Client: The target is a DUF4252 domain-containing protein from Mucilaginibacter.

Target sequence: MKKYLFFLPVMLLTSLSMYGQSTKFSDLVYFTSLTNSEVYDNLLQGNSFRQDYSTDVNGHEIEYFKSITGKPATEKIVVGNFTKLSDGAVLHTVNYTSTDPQHILNMIAQAKRFGLEMKFHGADEANNIYLLDNSFYRVSIYLRRDQTSGLVEIKQKEYLGIE

Starting minibinder: MSNSQIQKVLQEYMKLLFELLHNPEGEKADSYMEEIKQVSKENNVSAEKVLALLDKYKKKYQKAIRDGDGDEKGRLWLQVQMEALEVIKQ

This is the structural model for those sequences.
């Protein structure tokens, strides 16, 4: 019951801490179901994000959250965007950005584990592009080809009665 | 019920069931269950069938959260959403 057993747990813990990521894909999905104030309360409890500012777009408040530190990366969450359907129903959108491309790669892996299917993987001049969806969510992920940042956009999907 | 109204009702249930599956013993749990009953009454949906989804899935969902099992959590969440949709459509 000696020092060899002690070394294995230490190495595993060190590996986990190297990602530096403050939020998970499942949290972003959860936020599509919350009001801006409920998202604020959740992020306050986590102590990883602070409110940065808000803007008004067409009478609706968009809330911007920023990671408390910029180390190892700056992360941002944006809530309050939506698409309005013709009968007044809304489809909520949550955006996440990070200046660390590994955080975006982690989000892709998490989205697949969450149950989304990759529908498209390609690129344009600026980004690698990943489109994933299921019956309820559409996810667009943009990872800059210069590897300076990336964006995860989660949208609720309209129910069309077709399965 | 129109497809758009089904969408609205499903979105309200997704919020309430998500909260309840994450914190079934939370301080707001009774309030969320009353909201399910109110939404159900307003839309002629069986509140009993919607609340039964909570009982059906909460142990497995909580276990998936504790284990950090994102694949299982995602699978369960999709099952809950599909079953809630079916309850709304009947």
């Amino acid at each position: 019951m000696k020092k060899y057993l002690f070394f294995l747990p230490v190495m595993l813990l060190t590996s986990l801490s190297m990602y530096g990521q403050s939020t998970k894909f499942s949290d972003l999905v959860y936020f599509t179901s919350l009001t801006n104030s409920e998202v604020y309360d959740n992020l306050l409890q986590g102590n990883s994000f602070r409110q940065d500012y808000s803007t008004d777009v067409n009478g609706h408040e968009i809330e911007y959250f920023k990671s408390i530190t910029g180390k190892p990366a700056t992360e941002k969450i944006v809530v309050g965007n939506f698409t309005k359907l013709s009968d007044g129903a809304v489809l909520h959108t949550v955006n996440y950005t990070s200046t660390d491309p590994q955080h975006i790669l982690n989000m892709i892996a998490q989205a697949k584990r969450f149950g989304l299917e990759m529908k498209f993987h390609g690129a344009d001049e600026a980004n690698n592009i990943y489109l994933l969806d299921n019956s309820f969510y559409r996810v667009s992920i943009y990872l800059r080809r210069d590897q300076t940042s990336g964006l995860v956009e989660i949208k609720q999907k309209e129910y069309l009665g077709i399965e | 019920m129109s497809n758009s109204q089904i969408q609205k009702v499903l979105q309200e249930y997704m919020k309430l069931l998500f909260e309840l599956l994450h914190n079934p013993e939370g301080e707001k749990a009774d309030s969320y269950m009353e909201e399910i009953k109110q939404v159900s009454k307003e839309n002629n949906v069986s509140a009993e069938k919607v609340l039964a989804l909570l009982d059906k899935y909460k142990k497995k969902y909580q276990k998936a959260i504790r284990d950090g099992d994102g694949d299982e959590k995602g699978r369960l969440w999709l099952q809950v959403q599909m079953e809630a949709l079916e309850v709304i459509k009947q």

Consultant: All structures and binding effects here are computed estimates, untested by experiment.

Client: The binder's Met14, in helix 1, only grazes target Ser33. Assess whether p.Met14Leu damages binding.

Consultant: It does; predicted binding suffers, and the start remains the running best. The variant cannot be placed reliably on the target, so its contacts are unknown. Perhaps a shorter, branched side chain fits less well than flexible methionine.

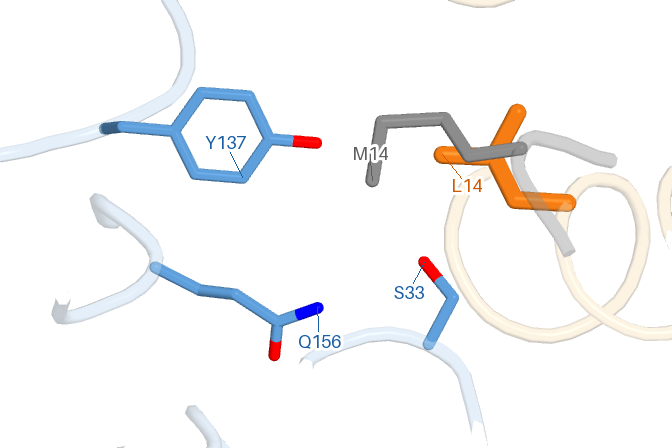
The p.Met14Leu edit with target Ser33, Tyr137 and Gln156, showing the old side chain in gray, the new in orange and target residues in blue. Throughout, dashed lines are the polar contacts of just the one model drawn; the text follows the consensus of the predictions, so the two can differ.

Client: Binder Lys89, in helix 4, forms a salt bridge with target Glu163. If I introduce p.Lys89Tyr, what happens?

Consultant: Predicted binding decreases sharply, and no trustworthy bound arrangement emerges. Neutral tyrosine cannot form that bridge, and may leave repulsion between binder Glu86 and target Glu163 uncompensated.

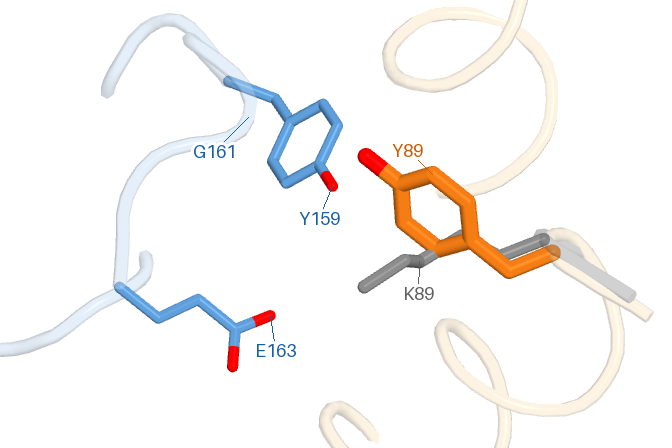
The p.Lys89Tyr variant laid onto the earlier design's pose, with target Tyr159, Gly161 and Glu163.

Client: I need a binder at least as good as the running best. Does p.Met14Trp, replacing the methionine that grazes target Ser33, clear that bar?

Consultant: Yes, it matches it in the predictions, though Met14 stays. Tryptophan rests against target Phe136, suggesting room for a large side chain but little benefit from one.

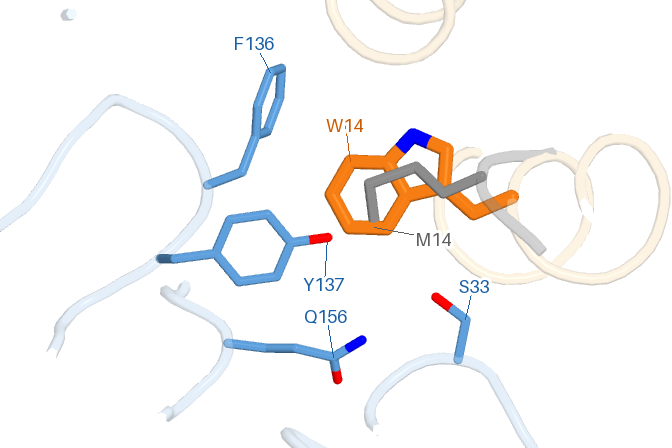
The p.Met14Trp edit with target Ser33, Phe136, Tyr137 and Gln156.

Client: Binder Lys15, in helix 1, touches target Ser33 and forms a salt bridge with Glu38. If the running best acquires p.Lys15Arg, which way would binding move?

Consultant: Upward, and by a large predicted margin, making this the running best. Arginine keeps the bridge and lies against target Ser33, Leu34 and Glu38; its broad guanidinium group probably adds contact while preserving charge. Elsewhere, binder Glu19 meets target Glu38 and the binder's Gly68 backbone hydrogen-bonds to target Lys24, while binder Lys8 loses its bond to the target's Asp87 backbone.

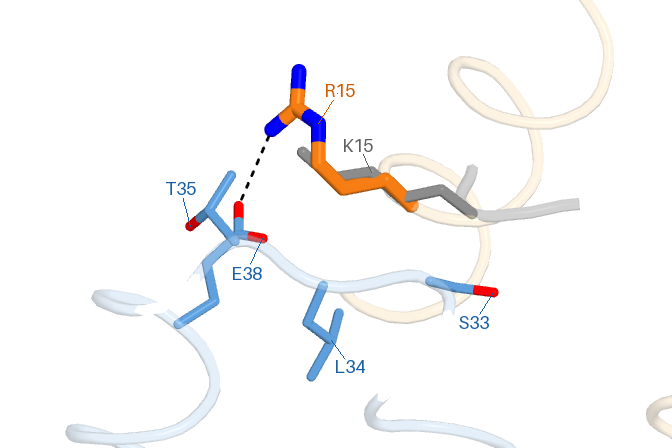
The p.Lys15Arg edit with target Ser33, Leu34, Thr35 and Glu38.

Client: Binder His22, in helix 1, has no consistent target contact. Tell me whether p.His22Leu gains or loses affinity.

Consultant: Neither; predicted affinity is about unchanged, so His22 stays. Leucine just brushes target Asn42, probably burying too little surface to matter.

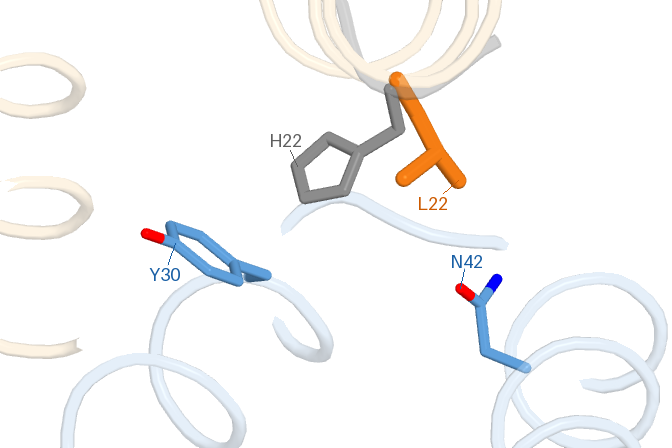
The p.His22Leu edit with target Tyr30 and Asn42.

Client: Binder Asn3, early in helix 1, contacts target Tyr159 and Leu160 and hydrogen-bonds to the latter's backbone. Assess whether p.Asn3Phe damages binding.

Consultant: It doesn't; modeled binding is stable, and the running best stands. Phenylalanine covers target Tyr159, Leu160 and Gly161. That added surface may offset losing the hydrogen bond, along with two distant ones to target Lys24 and Tyr30.

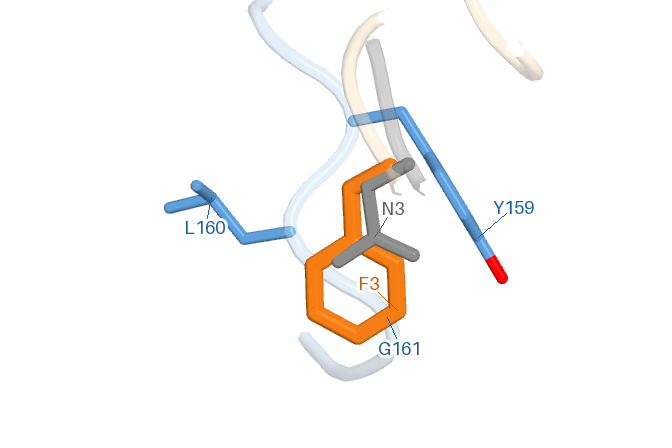
The p.Asn3Phe edit with target Tyr159, Leu160 and Gly161.

Client: Binder Met14 still skims target Ser33. What happens if I introduce p.Met14Thr?

Consultant: Predicted binding decreases greatly. Threonine skims the same serine, and the binder even adds contacts with target Leu34 and Glu38, so contacts don't explain the loss. With leucine also worse and tryptophan tolerated, the position may need reach and nonpolar bulk. Threonine also tends to suit helices poorly.

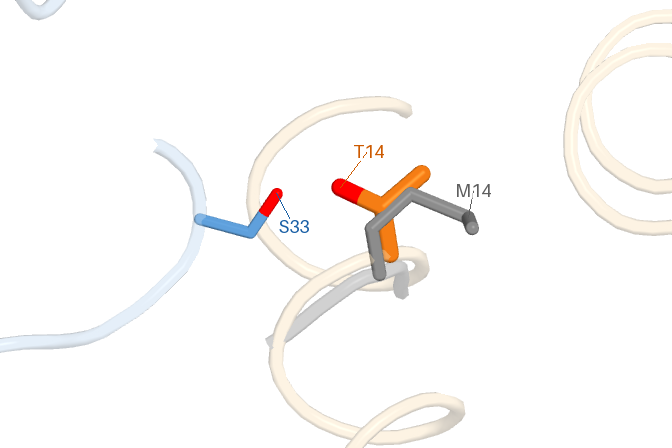
The p.Met14Thr edit with target Ser33.

Client: Binder Gln11, in helix 1, hydrogen-bonds to the target's Val90 backbone and Gln156. Is the p.Gln11Lys design at least as good as the running best?

Consultant: No, it is predicted to fall far short. Lysine keeps the bond to target Val90 but loses Gln156. Glutamine's amide can both donate and accept hydrogen bonds, which probably serves this site better than a group that only donates.

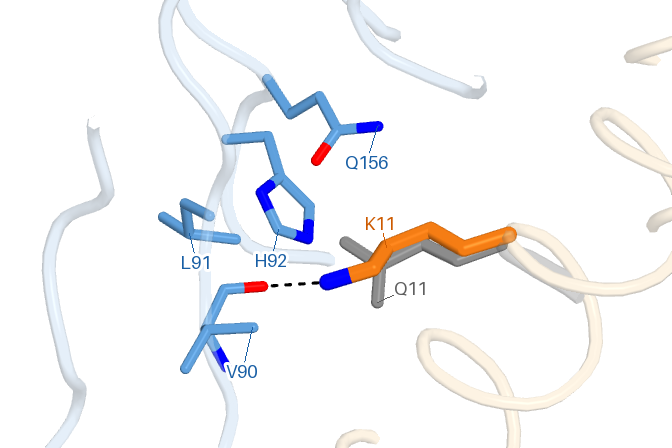
The p.Gln11Lys edit with target Val90, Leu91, His92 and Gln156.

Client: Binder Arg15 lies against target Ser33, Leu34 and its salt-bridge partner Glu38. Where would p.Arg15Leu move binding?

Consultant: Steeply downward, the predictions say. Leucine retains only target Leu34, and binder Glu19 also loses contact with target Glu38. Since lysine and arginine both form the bridge, a long, positive side chain seems important.

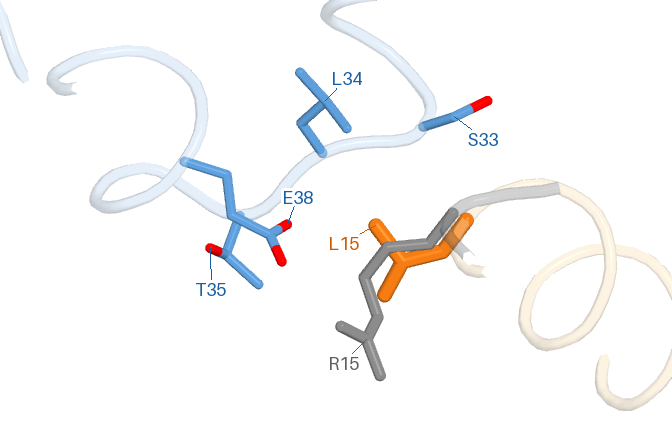
The p.Arg15Leu edit with target Ser33, Leu34, Thr35 and Glu38.

Client: Binder Ile6, in helix 1, sits against target Tyr159. Does p.Ile6Arg gain or lose affinity?

Consultant: It loses a great deal of predicted affinity. Arginine finds no lasting partner, and binder Asn3 also leaves target Tyr159, amid other shifts in contact. That ring likely prefers a compact, nonpolar neighbor to a flexible, charged one.

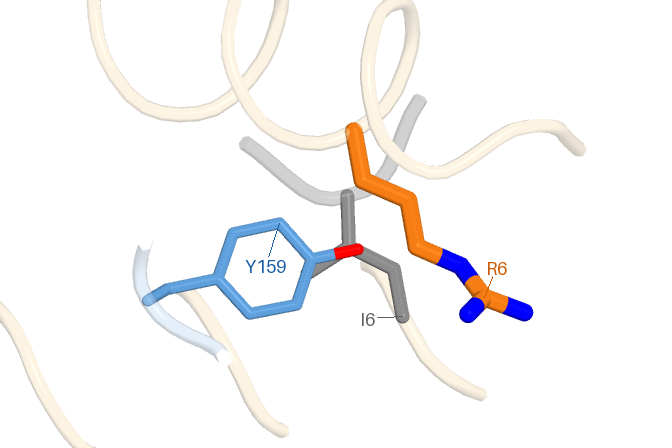
The p.Ile6Arg edit with target Tyr159.

Client: Binder Leu78, in helix 4, nestles against target Phe114 and Tyr137. Assess whether p.Leu78Ile harms binding.

Consultant: It doesn't; computed binding holds steady, and Leu78 stays. Isoleucine keeps both contacts and adds target Phe136, while hydrogen bonds to target Lys24 and Tyr30 disappear elsewhere. This aromatic patch seems to accept either hydrophobic shape.

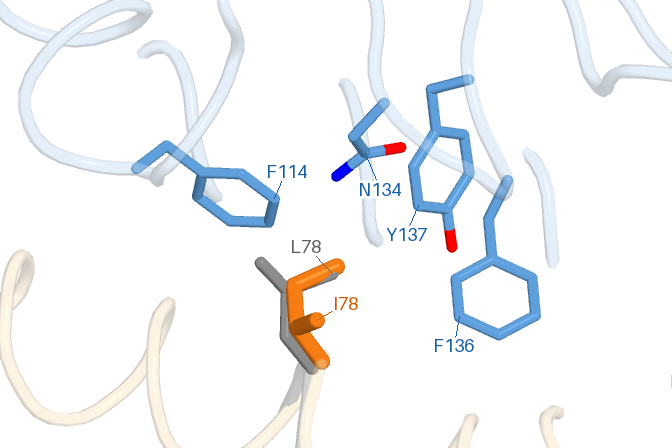
The p.Leu78Ile edit with target Phe114, Asn134, Phe136 and Tyr137.

Client: Binder Lys73, in helix 4, leans on target Tyr30 and hydrogen-bonds to it through its own backbone. What happens with p.Lys73Phe?

Consultant: Predicted binding drops sharply. Phenylalanine preserves both interactions, so they don't account for the result. Losing a positive charge near target Asp27 is one possible cause.

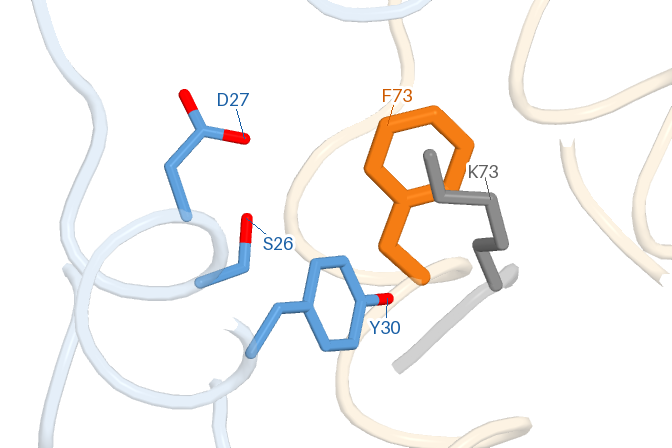
The p.Lys73Phe edit with target Ser26, Asp27 and Tyr30.

Client: Does p.Lys73Tyr, replacing that same lysine beside target Tyr30, at least match the running best?

Consultant: No, it falls far short in the predictions. Tyrosine still touches target Tyr30, but the backbone hydrogen bond goes, as does the one from binder Gly68 to target Lys24. Both aromatic replacements fare badly, suggesting that lysine's charge or flexibility matters.

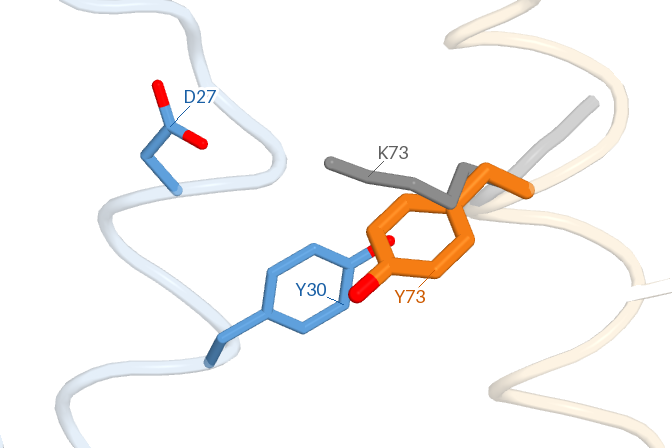
The p.Lys73Tyr edit with target Asp27 and Tyr30.

Client: Binder Glu19, in helix 1, touches target Glu38, which is also negative. If the running best acquires p.Glu19Leu, which way would binding move?

Consultant: Upward, by prediction, and this becomes the running best. Leucine rests against target Leu34 and Glu38, probably relieving repulsion while adding nonpolar contact. That appears to outweigh losing a contact with target Glu158 and hydrogen bonds to target Lys24 and Tyr30.

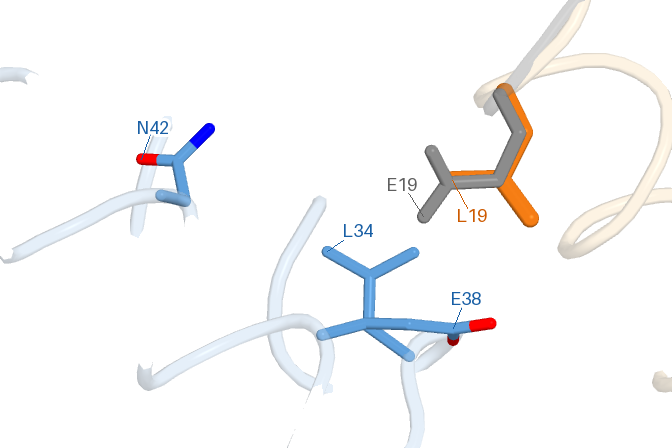
The p.Glu19Leu edit with target Leu34, Glu38 and Asn42.

Client: Binder Phe18, in helix 1, presses against target Tyr30 and Leu34. Tell me whether p.Phe18Gly gains or loses affinity.

Consultant: It gains predicted affinity and is carried forward. Glycine's backbone hydrogen-bonds to target Tyr30, and binder Lys73 trades its contact with that ring for a salt bridge to target Asp27. The binder's Gly70 backbone also bonds to target Ser26, and binder Lys8 meets target Ala89. Glycine usually destabilizes helices, but removing the ring may let the surfaces settle together better.

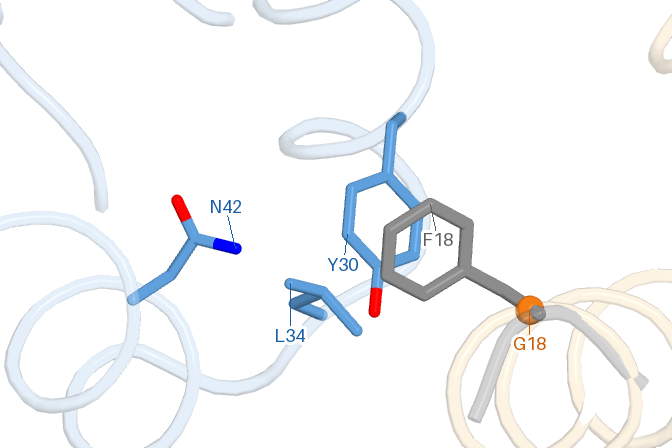
The p.Phe18Gly edit with target Tyr30, Leu34 and Asn42.

Client: Binder His22 now rests on target Tyr30. Assess whether p.His22Phe damages binding.

Consultant: It doesn't; expected binding is stable, and His22 remains. Phenylalanine only brushes target Tyr30, Asn42 and Gln45, while binder Trp77 loses contact with target Val29. As with leucine, extra hydrophobicity here seems to offer little.

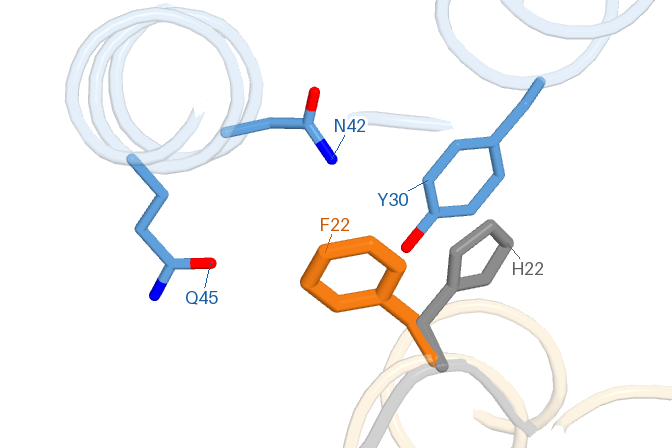
The p.His22Phe edit with target Tyr30, Asn42 and Gln45.

Client: Binder Tyr13, in helix 1, makes no persistent target contact. What happens if I introduce p.Tyr13Leu?

Consultant: Predicted binding stays put, as does the running best. Leucine finds no regular partner either, so the position probably lies outside the interface.

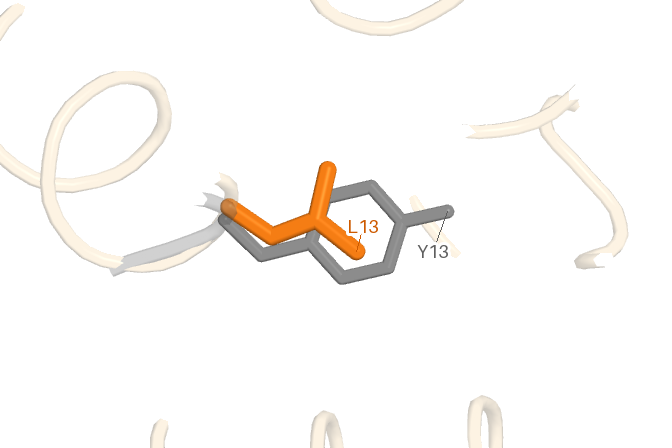
The p.Tyr13Leu edit, with no target residue close enough to be drawn.

Client: Binder Ser4, in helix 1, touches and hydrogen-bonds to target Asp87. Is p.Ser4Ala at least as good as the running best?

Consultant: Yes, it is predicted to match it, without replacing it. Alanine keeps the contact but not the hydrogen bond, while binder Asn3 and Lys8 stop resting against target Leu160 and Ala89, respectively. The bond may be worth little because water can substitute for it.

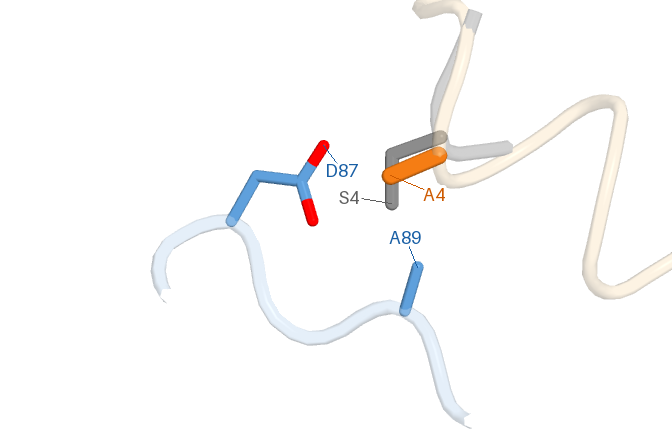
The p.Ser4Ala edit with target Asp87 and Ala89.

Client: Which design is best overall?

Consultant: The one carrying p.Lys15Arg/p.Phe18Gly/p.Glu19Leu. Its predicted binding is far better than the start's, and its interface is modeled with confidence.

Final sequence: MSNSQIQKVLQEYMRLLGLLLHNPEGEKADSYMEEIKQVSKENNVSAEKVLALLDKYKKKYQKAIRDGDGDEKGRLWLQVQMEALEVIKQ

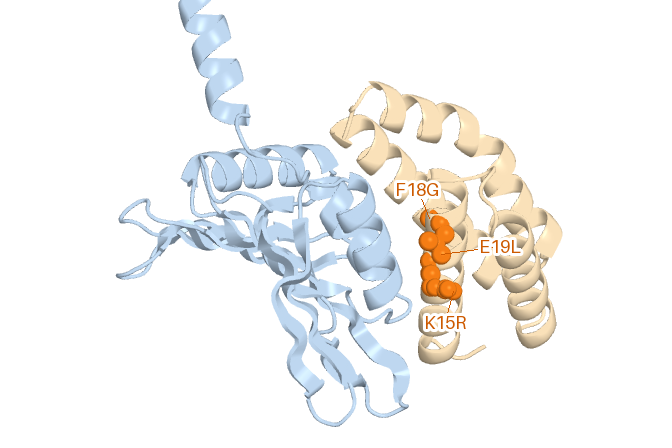
The whole final complex, with the target in pale blue, the binder in pale orange and side chains that differ from the start as orange spheres.

Client: What does this target want from a binder?

Consultant: On binder helix 1, the predictions favor nonpolar Ile6 against target Tyr159, an amide at 11 linking target Val90 and Gln156, and arginine at 15 pairing with target Glu38. They prefer methionine or tryptophan at 14, glycine over phenylalanine at 18 beside target Tyr30, and leucine at 19 against target Leu34.

On helix 4, they favor lysine at 73, facing target Asp27, and leucine or isoleucine at 78, against target Phe114 and Tyr137. Lysine is also preferred to tyrosine at 89, although its salt bridge is absent from the final model. Binder Leu10, Trp77, Gln81, Met82 and Leu85 cover the aromatic surface around target Phe136 and Tyr137, but no edit tests their contribution.

Binder positions 3, 4, 13 and 22 tolerate the replacements tried. The predictions argue against leucine or threonine at 14, arginine at 6, lysine at 11, an acid at 19, and giving up the positive side chains at 15, 73 or 89.